Scientist: The target is a PCI domain-containing protein from a Candidatus Lokiarchaeota archaeon, possibly just one domain of it.

Target sequence: MILKLKQSEKNRVLIKRTILELGTKYPRIEMKEIAEKCGELPDLIIDVLQKMIKNEEIYAAYFKTSQTVAFNQQANINEIDLLMERYNDWETTRLKKK

The binder is a nanobody, and both chains are numbered sequentially.

Starting design: QVQLVETGGGLVQAGGSLRLSCAASGNTSGVRIYGWFRQAPGKQRELVAAIDNLDIARYADSVKGRFTISRDNTKGSVYLQMNSLKPEDTAVYYCAAILRIGGRLEPAYWGRGTQVTVSS

Predicted starting complex, target first:
Amino acid sequence: MILKLKQSEKNRVLIKRTILELGTKYPRIEMKEIAEKCGELPDLIIDVLQKMIKNEEIYAAYFKTSQTVAFNQQANINEIDLLMERYNDWETTRLKKK
Amino acid sequence: QVQLVETGGGLVQAGGSLRLSCAASGNTSGVRIYGWFRQAPGKQRELVAAIDNLDIARYADSVKGRFTISRDNTKGSVYLQMNSLKPEDTAVYYCAAILRIGGRLEPAYWGRGTQVTVSS
């Protein structure tokens, strides 16, 4: 039981890392291609991906009919830009809001 | 749940270079962005460089072209290469792990900091 849970966690970590890497390269990719890169069954990959989307870990959409993932690369870029803006002299920024 | 340890600070002459390292350990699976902040005496803490989990990097205007943030996913390490250092770069430099909390990205975990002193 414990070894089985540890292997399942390693597989999910690898899947998540692969999804993040593909999100830097492709605006759209078929689930089949993700599965080939991970060496995992599509059902497990879909489960990991949908949890990442729900938890806002990545900006992406899964289209079940076409079995395609679309990545919103610009939304991911915009997020780091907003962070830089918020914390560029953040004490002064907070005072300006008052 | 995330532990961050900075190394590589020290005393350097103006025009010199330093490389800061941040070792990240613990449960890092939720970290969206690693950032380098700095705080000089009498000044507010500022974010000078950030890198996300898609390897996109951004910089404060004051360090653009001189500082480079990078990471090594295999080691769980984040780096700040600081070139052409100026006395105004003198500060304590902090590594931060930035997670989504309450629908916003927030620096949730901080290292203890490493001192960088640039002499003229």

Where does it sit?

Colleague: On a mostly helical site. The target offers hydrophobic L20, I80, L83, M84 and Y87, acidic E79 and D81, and a loop bearing E56 and E57. All structures and binding changes here come from a model's assessment of each variant, not from measurement.

Scientist: The first trial is S29Y/D52N/E106G. Binder S29 grazes target K16 and E57, D52 grazes target I80, and E106 hydrogen-bonds to target Y87. Comment on whether this favours binding.

Colleague: It is predicted to make little difference, so the start remains the running best. Y29 rests against target K16, N52 brushes N76 and I80, and G106 loses its contact. The hydrogen bond to Y87 seems dispensable, unless other changes compensate.

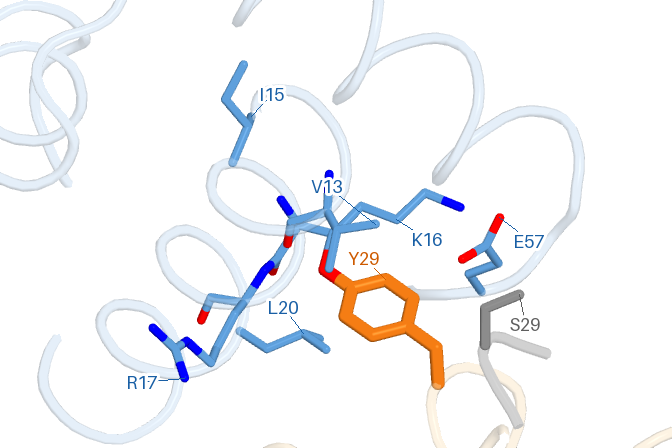
S29Y near target K16 and E57, with the old side chain gray, the new one orange and target residues blue. Dashes in these pictures mark polar contacts in a single prediction; only those that persist from model to model count as bonds in the text.

Scientist: In CDR1, R32 forms a salt bridge with target E79 and hydrogen-bonds to the backbone of E56 and E57. Does R32Y/E106Q, which also replaces Y87's partner, favour binding or disfavour it?

Colleague: It disfavours it in the prediction and is dropped. The model cannot place the binder reliably. Since glycine was tolerated at 106, I suspect the loss of arginine, whose positive charge suits that acidic patch.

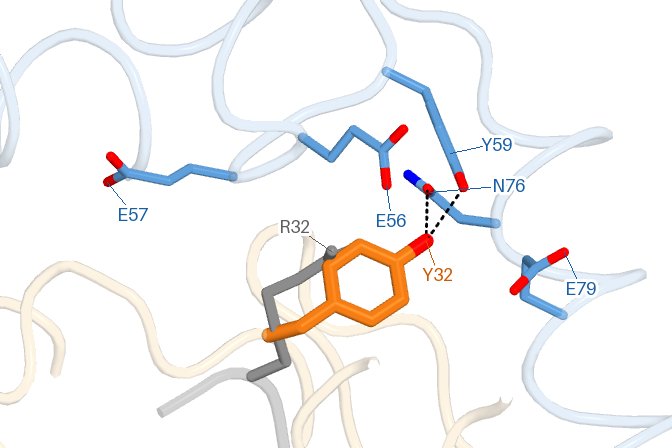
R32Y with target E56, E57 and E79.

Scientist: R32L/N53W changes that arginine and CDR2's N53, which lies against target L20. True or false: relative to the running best, it would favour binding.

Colleague: False; predicted binding falls, and we keep the start. Again no dependable pose emerges. Leucine cannot form a salt bridge and tryptophan may be too bulky, but their effects can't be separated.

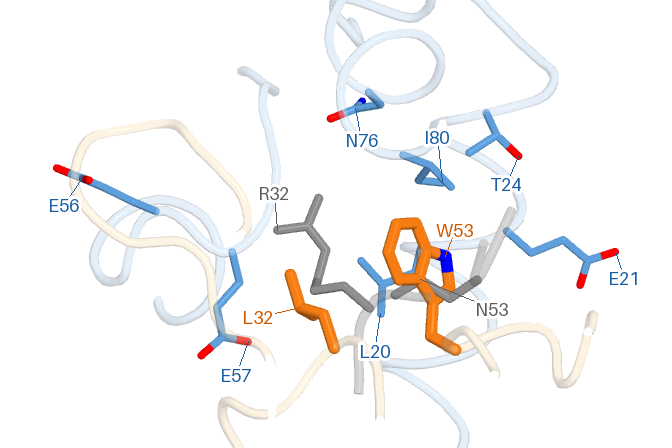
R32L/N53W with target L20, E56 and E57.

Scientist: Binder L54 also leans on target L20, while E106 has its bond to Y87. What's the likely effect of L54N/E106M?

Colleague: Likely a loss in binding, so it is set aside. The binder's placement becomes uncertain. Polar asparagine may be a poor substitute for leucine beside L20, though M106 could contribute.

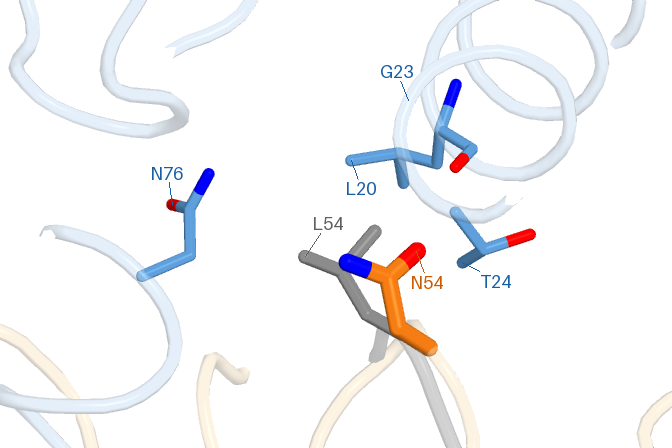
L54N, laid onto the earlier pose, near target L20 and G23.

Scientist: Binder Y59 skims target M84, and CDR3's R104 touches target R86, with positive K97 also close. Can you tell me whether Y59L/R104D damages the interface?

Colleague: No, binding likely holds, and the running best is unchanged. L59 still skims M84, D104 has no lasting contact, and binder R100 stops packing against target E56. Removing the like-charge pairing brings no evident reward.

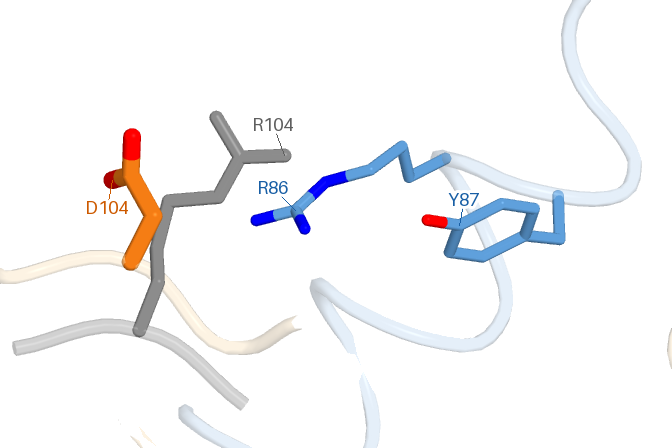
R104D near target R86 and Y87.

Scientist: S29 has only its light contacts, while CDR3's L105 lies against target E79 and hydrogen-bonds through its backbone to R86. So if I introduce S29T/L105Q, does binding go down?

Colleague: No, it is predicted to go up, and this becomes the running best. Q105 keeps both contacts, and T29 has no consistent partner. Binder N53 gains a hydrogen bond to target E57's backbone, and R32 now meets target Y59. Glutamine may suit that charged neighbourhood better than leucine, but neither mutation is isolated.

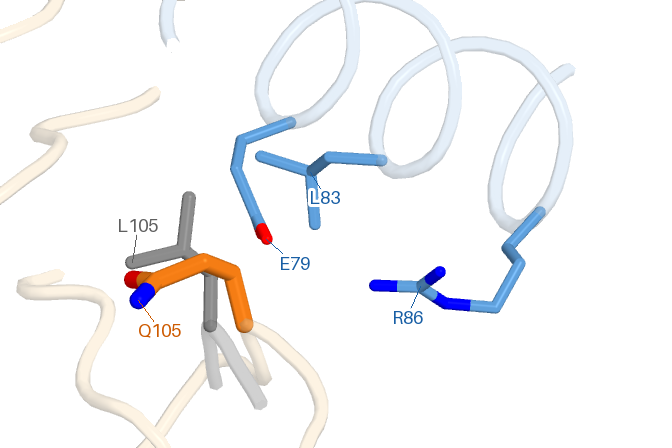
L105Q with target E79, L83 and R86.

Scientist: Building on that, take G30A/D52T. Binder G30 has no regular contact, and D52 just reaches target N76 and I80. Comment on whether this favours binding.

Colleague: It favours predicted binding, and both mutations are carried forward. T52 settles against target I80, A30 brushes E57, and Q105 gains a hydrogen bond to E79. Threonine's methyl group plausibly fits hydrophobic I80 better than aspartate or the earlier asparagine, though A30 may help too.

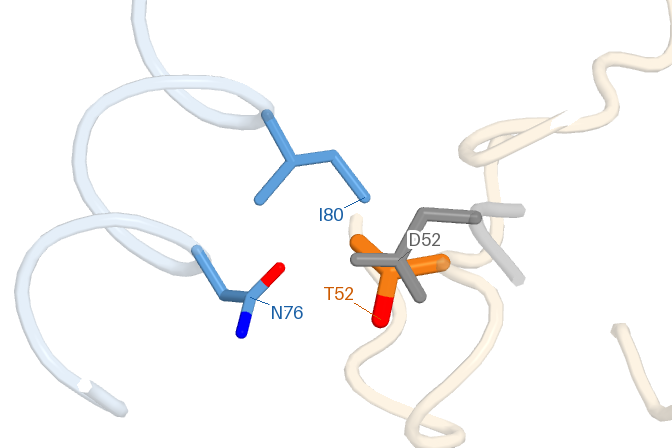
D52T with target N76 and I80.

Scientist: CDR2's I56 contacts target I77, R104 still sits by target R86, and A108 has no stable partner. Does I56F/R104H/A108S favour binding or disfavour it?

Colleague: The prediction favours it, making this the running best. F56 spreads across target Q73, N76 and I77, while H104 and S108 make no persistent contact. Binder T52 and N53 now hydrogen-bond to N76, although L47 loses a backbone bond to target Y87. A snugger CDR2 and less repulsion from R86 could both contribute.

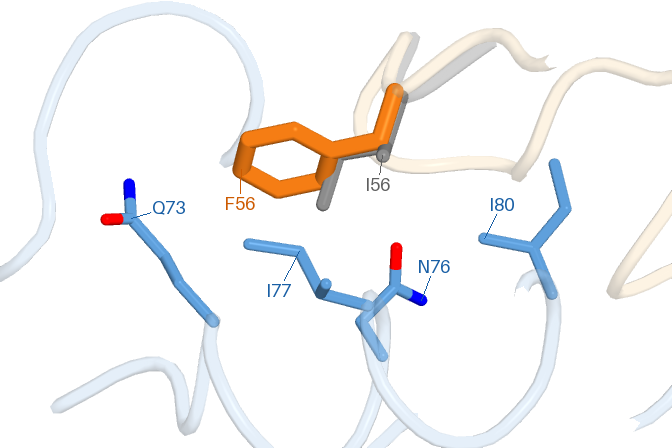
I56F with target Q73, N76 and I77.

Scientist: Binder I33 nestles against target E79, I80 and L83, H104 is free, and P107 rests on target Y87. True or false: I33M/H104R/P107V would favour binding.

Colleague: False; predicted binding drops sharply, so we discard it. The binder shifts, putting M33 against target R86, Y87 and W90. Neither R104 nor V107 holds a contact, and T52 leaves target N76. Compact isoleucine and rigid proline may help keep the binder aligned.

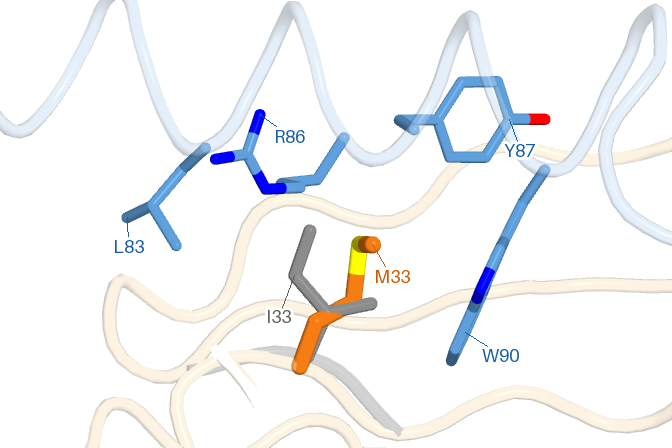
I33M with target L83, R86, Y87 and W90, the old binder laid onto the new pose.

Scientist: N53 now touches target L20 and hydrogen-bonds to N76 and E57's backbone, whereas E106 only grazes target Y87 and W90. What's the likely effect of N53S/E106Y?

Colleague: Likely a large loss in binding, and it isn't kept. Y106 lies against target Y87 and hydrogen-bonds to E91 and R94, but S53 loses both of asparagine's bonds. Serine is probably too short to bridge the site, and the added contacts elsewhere apparently don't compensate.

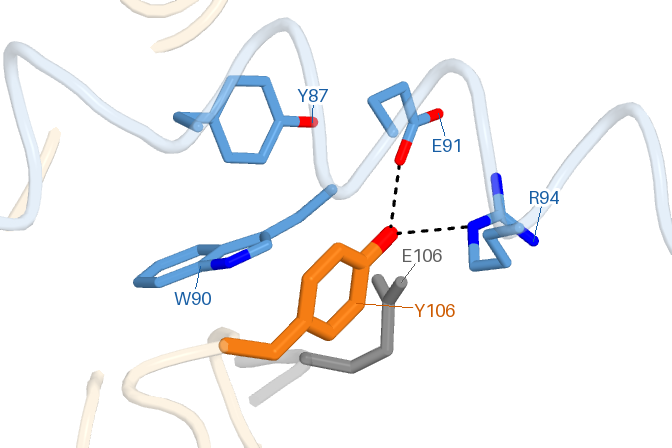
E106Y with target Y87, E91 and R94.

Scientist: Binder D55 touches target T24, and F56 covers Q73, N76 and I77. Would you be able to tell me whether D55G/F56I damages the interface?

Colleague: No, modelled binding stays about level, and the running best stands. G55 hardly reaches T24, I56 retains only I77, and N53 loses its bond to N76, while R32 regains contact with target Y59. So the ring at 56 seems optional, at least alongside glycine.

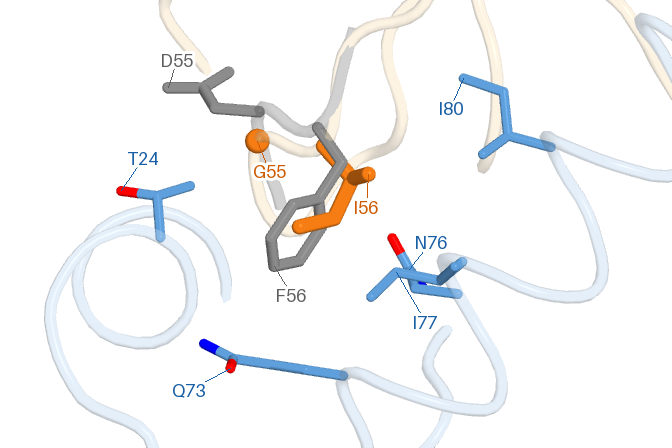
D55G/F56I with target T24, Q73, N76 and I77.

Scientist: R32 currently holds target E79 by its salt bridge and E56 by a backbone hydrogen bond, and D55 meets T24. If I introduce R32N/D55V, does binding go down?

Colleague: Yes, it drops steeply in the prediction, so the pair is rejected. V55 still meets target T24, and N32 bonds to the backbone of E56 and E57. However, the salt bridge disappears, and binder I101 leaves target E79 and L83. Hydrogen bonds alone apparently cannot replace arginine's charge and reach, though valine may share the blame.

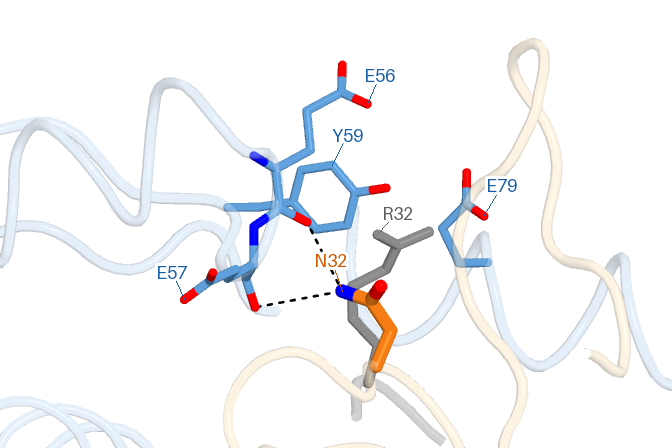
R32N with target E56, E57 and E79.

Scientist: I33 sits against target E79, I80 and L83, and CDR2's small A50 also touches I80. Comment on whether I33Y/A50M favours binding.

Colleague: It is predicted to disfavour binding strongly, and we leave it behind. Y33 hydrogen-bonds to target E79 but loses I80, while M50 reaches I80, L83, M84 and Y87. Binder L47 loses L83, and T52 loses N76. The extra bulk probably pushes neighbours off the helix.

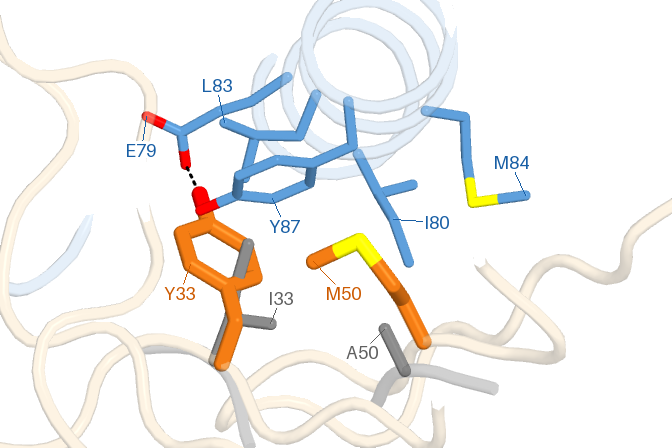
I33Y/A50M with target E79, I80, L83, M84 and Y87.

Scientist: With A50 on target I80 and D55 on target T24, does A50P/D55P favour binding or disfavour it?

Colleague: It disfavours it heavily, the model suggests, so neither proline stays. P50 touches target I80, L83 and M84, and P55 keeps T24, but T52 and N53 both lose their bonds to N76. Proline restricts the backbone and may distort CDR2.

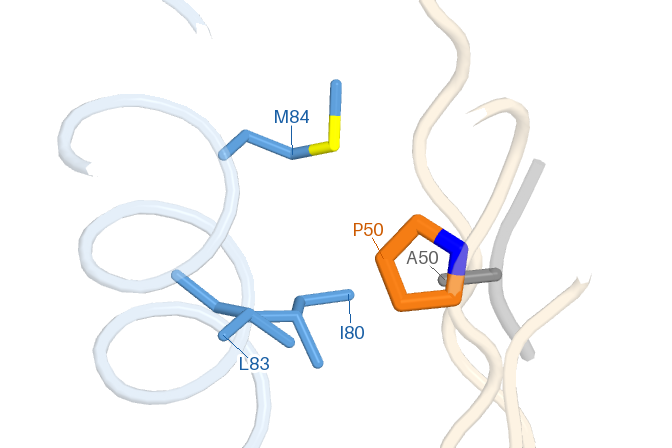
A50P with target I80, L83 and M84.

Scientist: In the running best, T29 rests against target K16 and L20. Binder R58 lies along target I80 and M84 and forms a salt bridge with D81. True or false: T29S/R58K would favour binding.

Colleague: False; expected binding is much weaker, and the running best stays. S29 loses its contacts. K58 keeps the salt bridge but trades target M84 for I77, and binder I33 comes off I80 and L83. Even these conservative mutations seem to disturb packing, and either could be responsible.

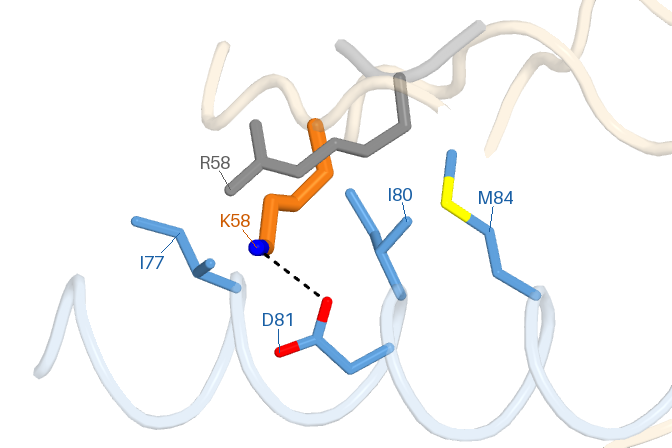
R58K with target I77, I80, D81 and M84.

Scientist: L54 now contacts target G23, F71 and N76, D55 contacts T24, and F56 spans Q73, N76 and I77. What's the likely effect of L54F/D55Y/F56N?

Colleague: Likely a loss in binding, so it isn't adopted. F54 adds target L20, T24 and I58, and Y55 keeps T24, but N56 makes only glancing contacts. T52 and N53 lose their bonds to N76. The bigger rings may displace CDR2, or position 56 may need a hydrophobic side chain.

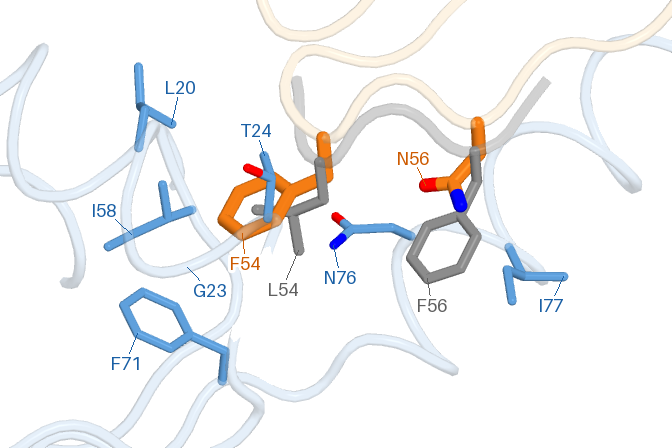
L54F and F56N with target L20, G23, F71, N76 and I77.

Scientist: Which design is best overall?

Colleague: The one carrying S29T/G30A/D52T/I56F/R104H/L105Q/A108S. Its predicted binding is far better than the start's, and its interface is modelled with confidence.

Final design: QVQLVETGGGLVQAGGSLRLSCAASGNTTAVRIYGWFRQAPGKQRELVAAITNLDFARYADSVKGRFTISRDNTKGSVYLQMNSLKPEDTAVYYCAAILRIGGHQEPSYWGRGTQVTVSS

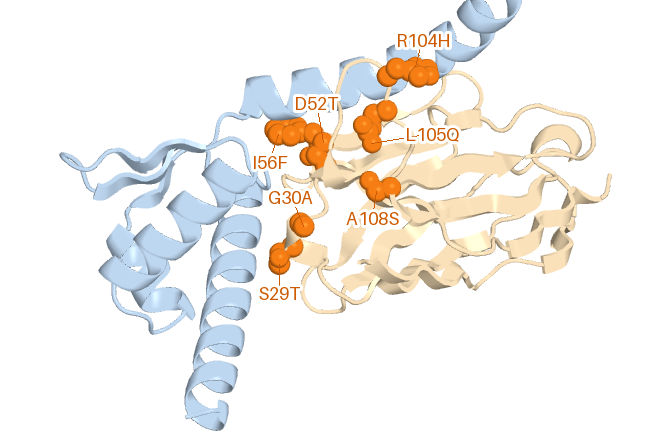
The whole final complex, target pale blue and binder pale orange, with side chains that differ from the start as orange spheres.

Scientist: So what does this target want from a binder?

Colleague: The predictions favour close-fitting hydrophobic contacts flanked by arginines, with the caveat that every trial combines mutations. Binder I33, A50, L47, I98 and I101 cover the target's I80, L83 and M84 patch, while F37 and P107 meet Y87. R32 pairs with target E79, and R58 with D81.

In CDR2, they favour T52 and N53 as hydrogen-bonding partners for target N76, leucine at 54, and phenylalanine or isoleucine at 56 against target I77. Threonine at 29 and glutamine at 105 also belong to the preferred combination, while position 104 seems tolerant.

They argue against replacing either arginine, shortening N53, enlarging 33 or 50, or putting prolines in CDR2. Extra contacts don't appear to pay when they cost the existing fit around target N76 and I80.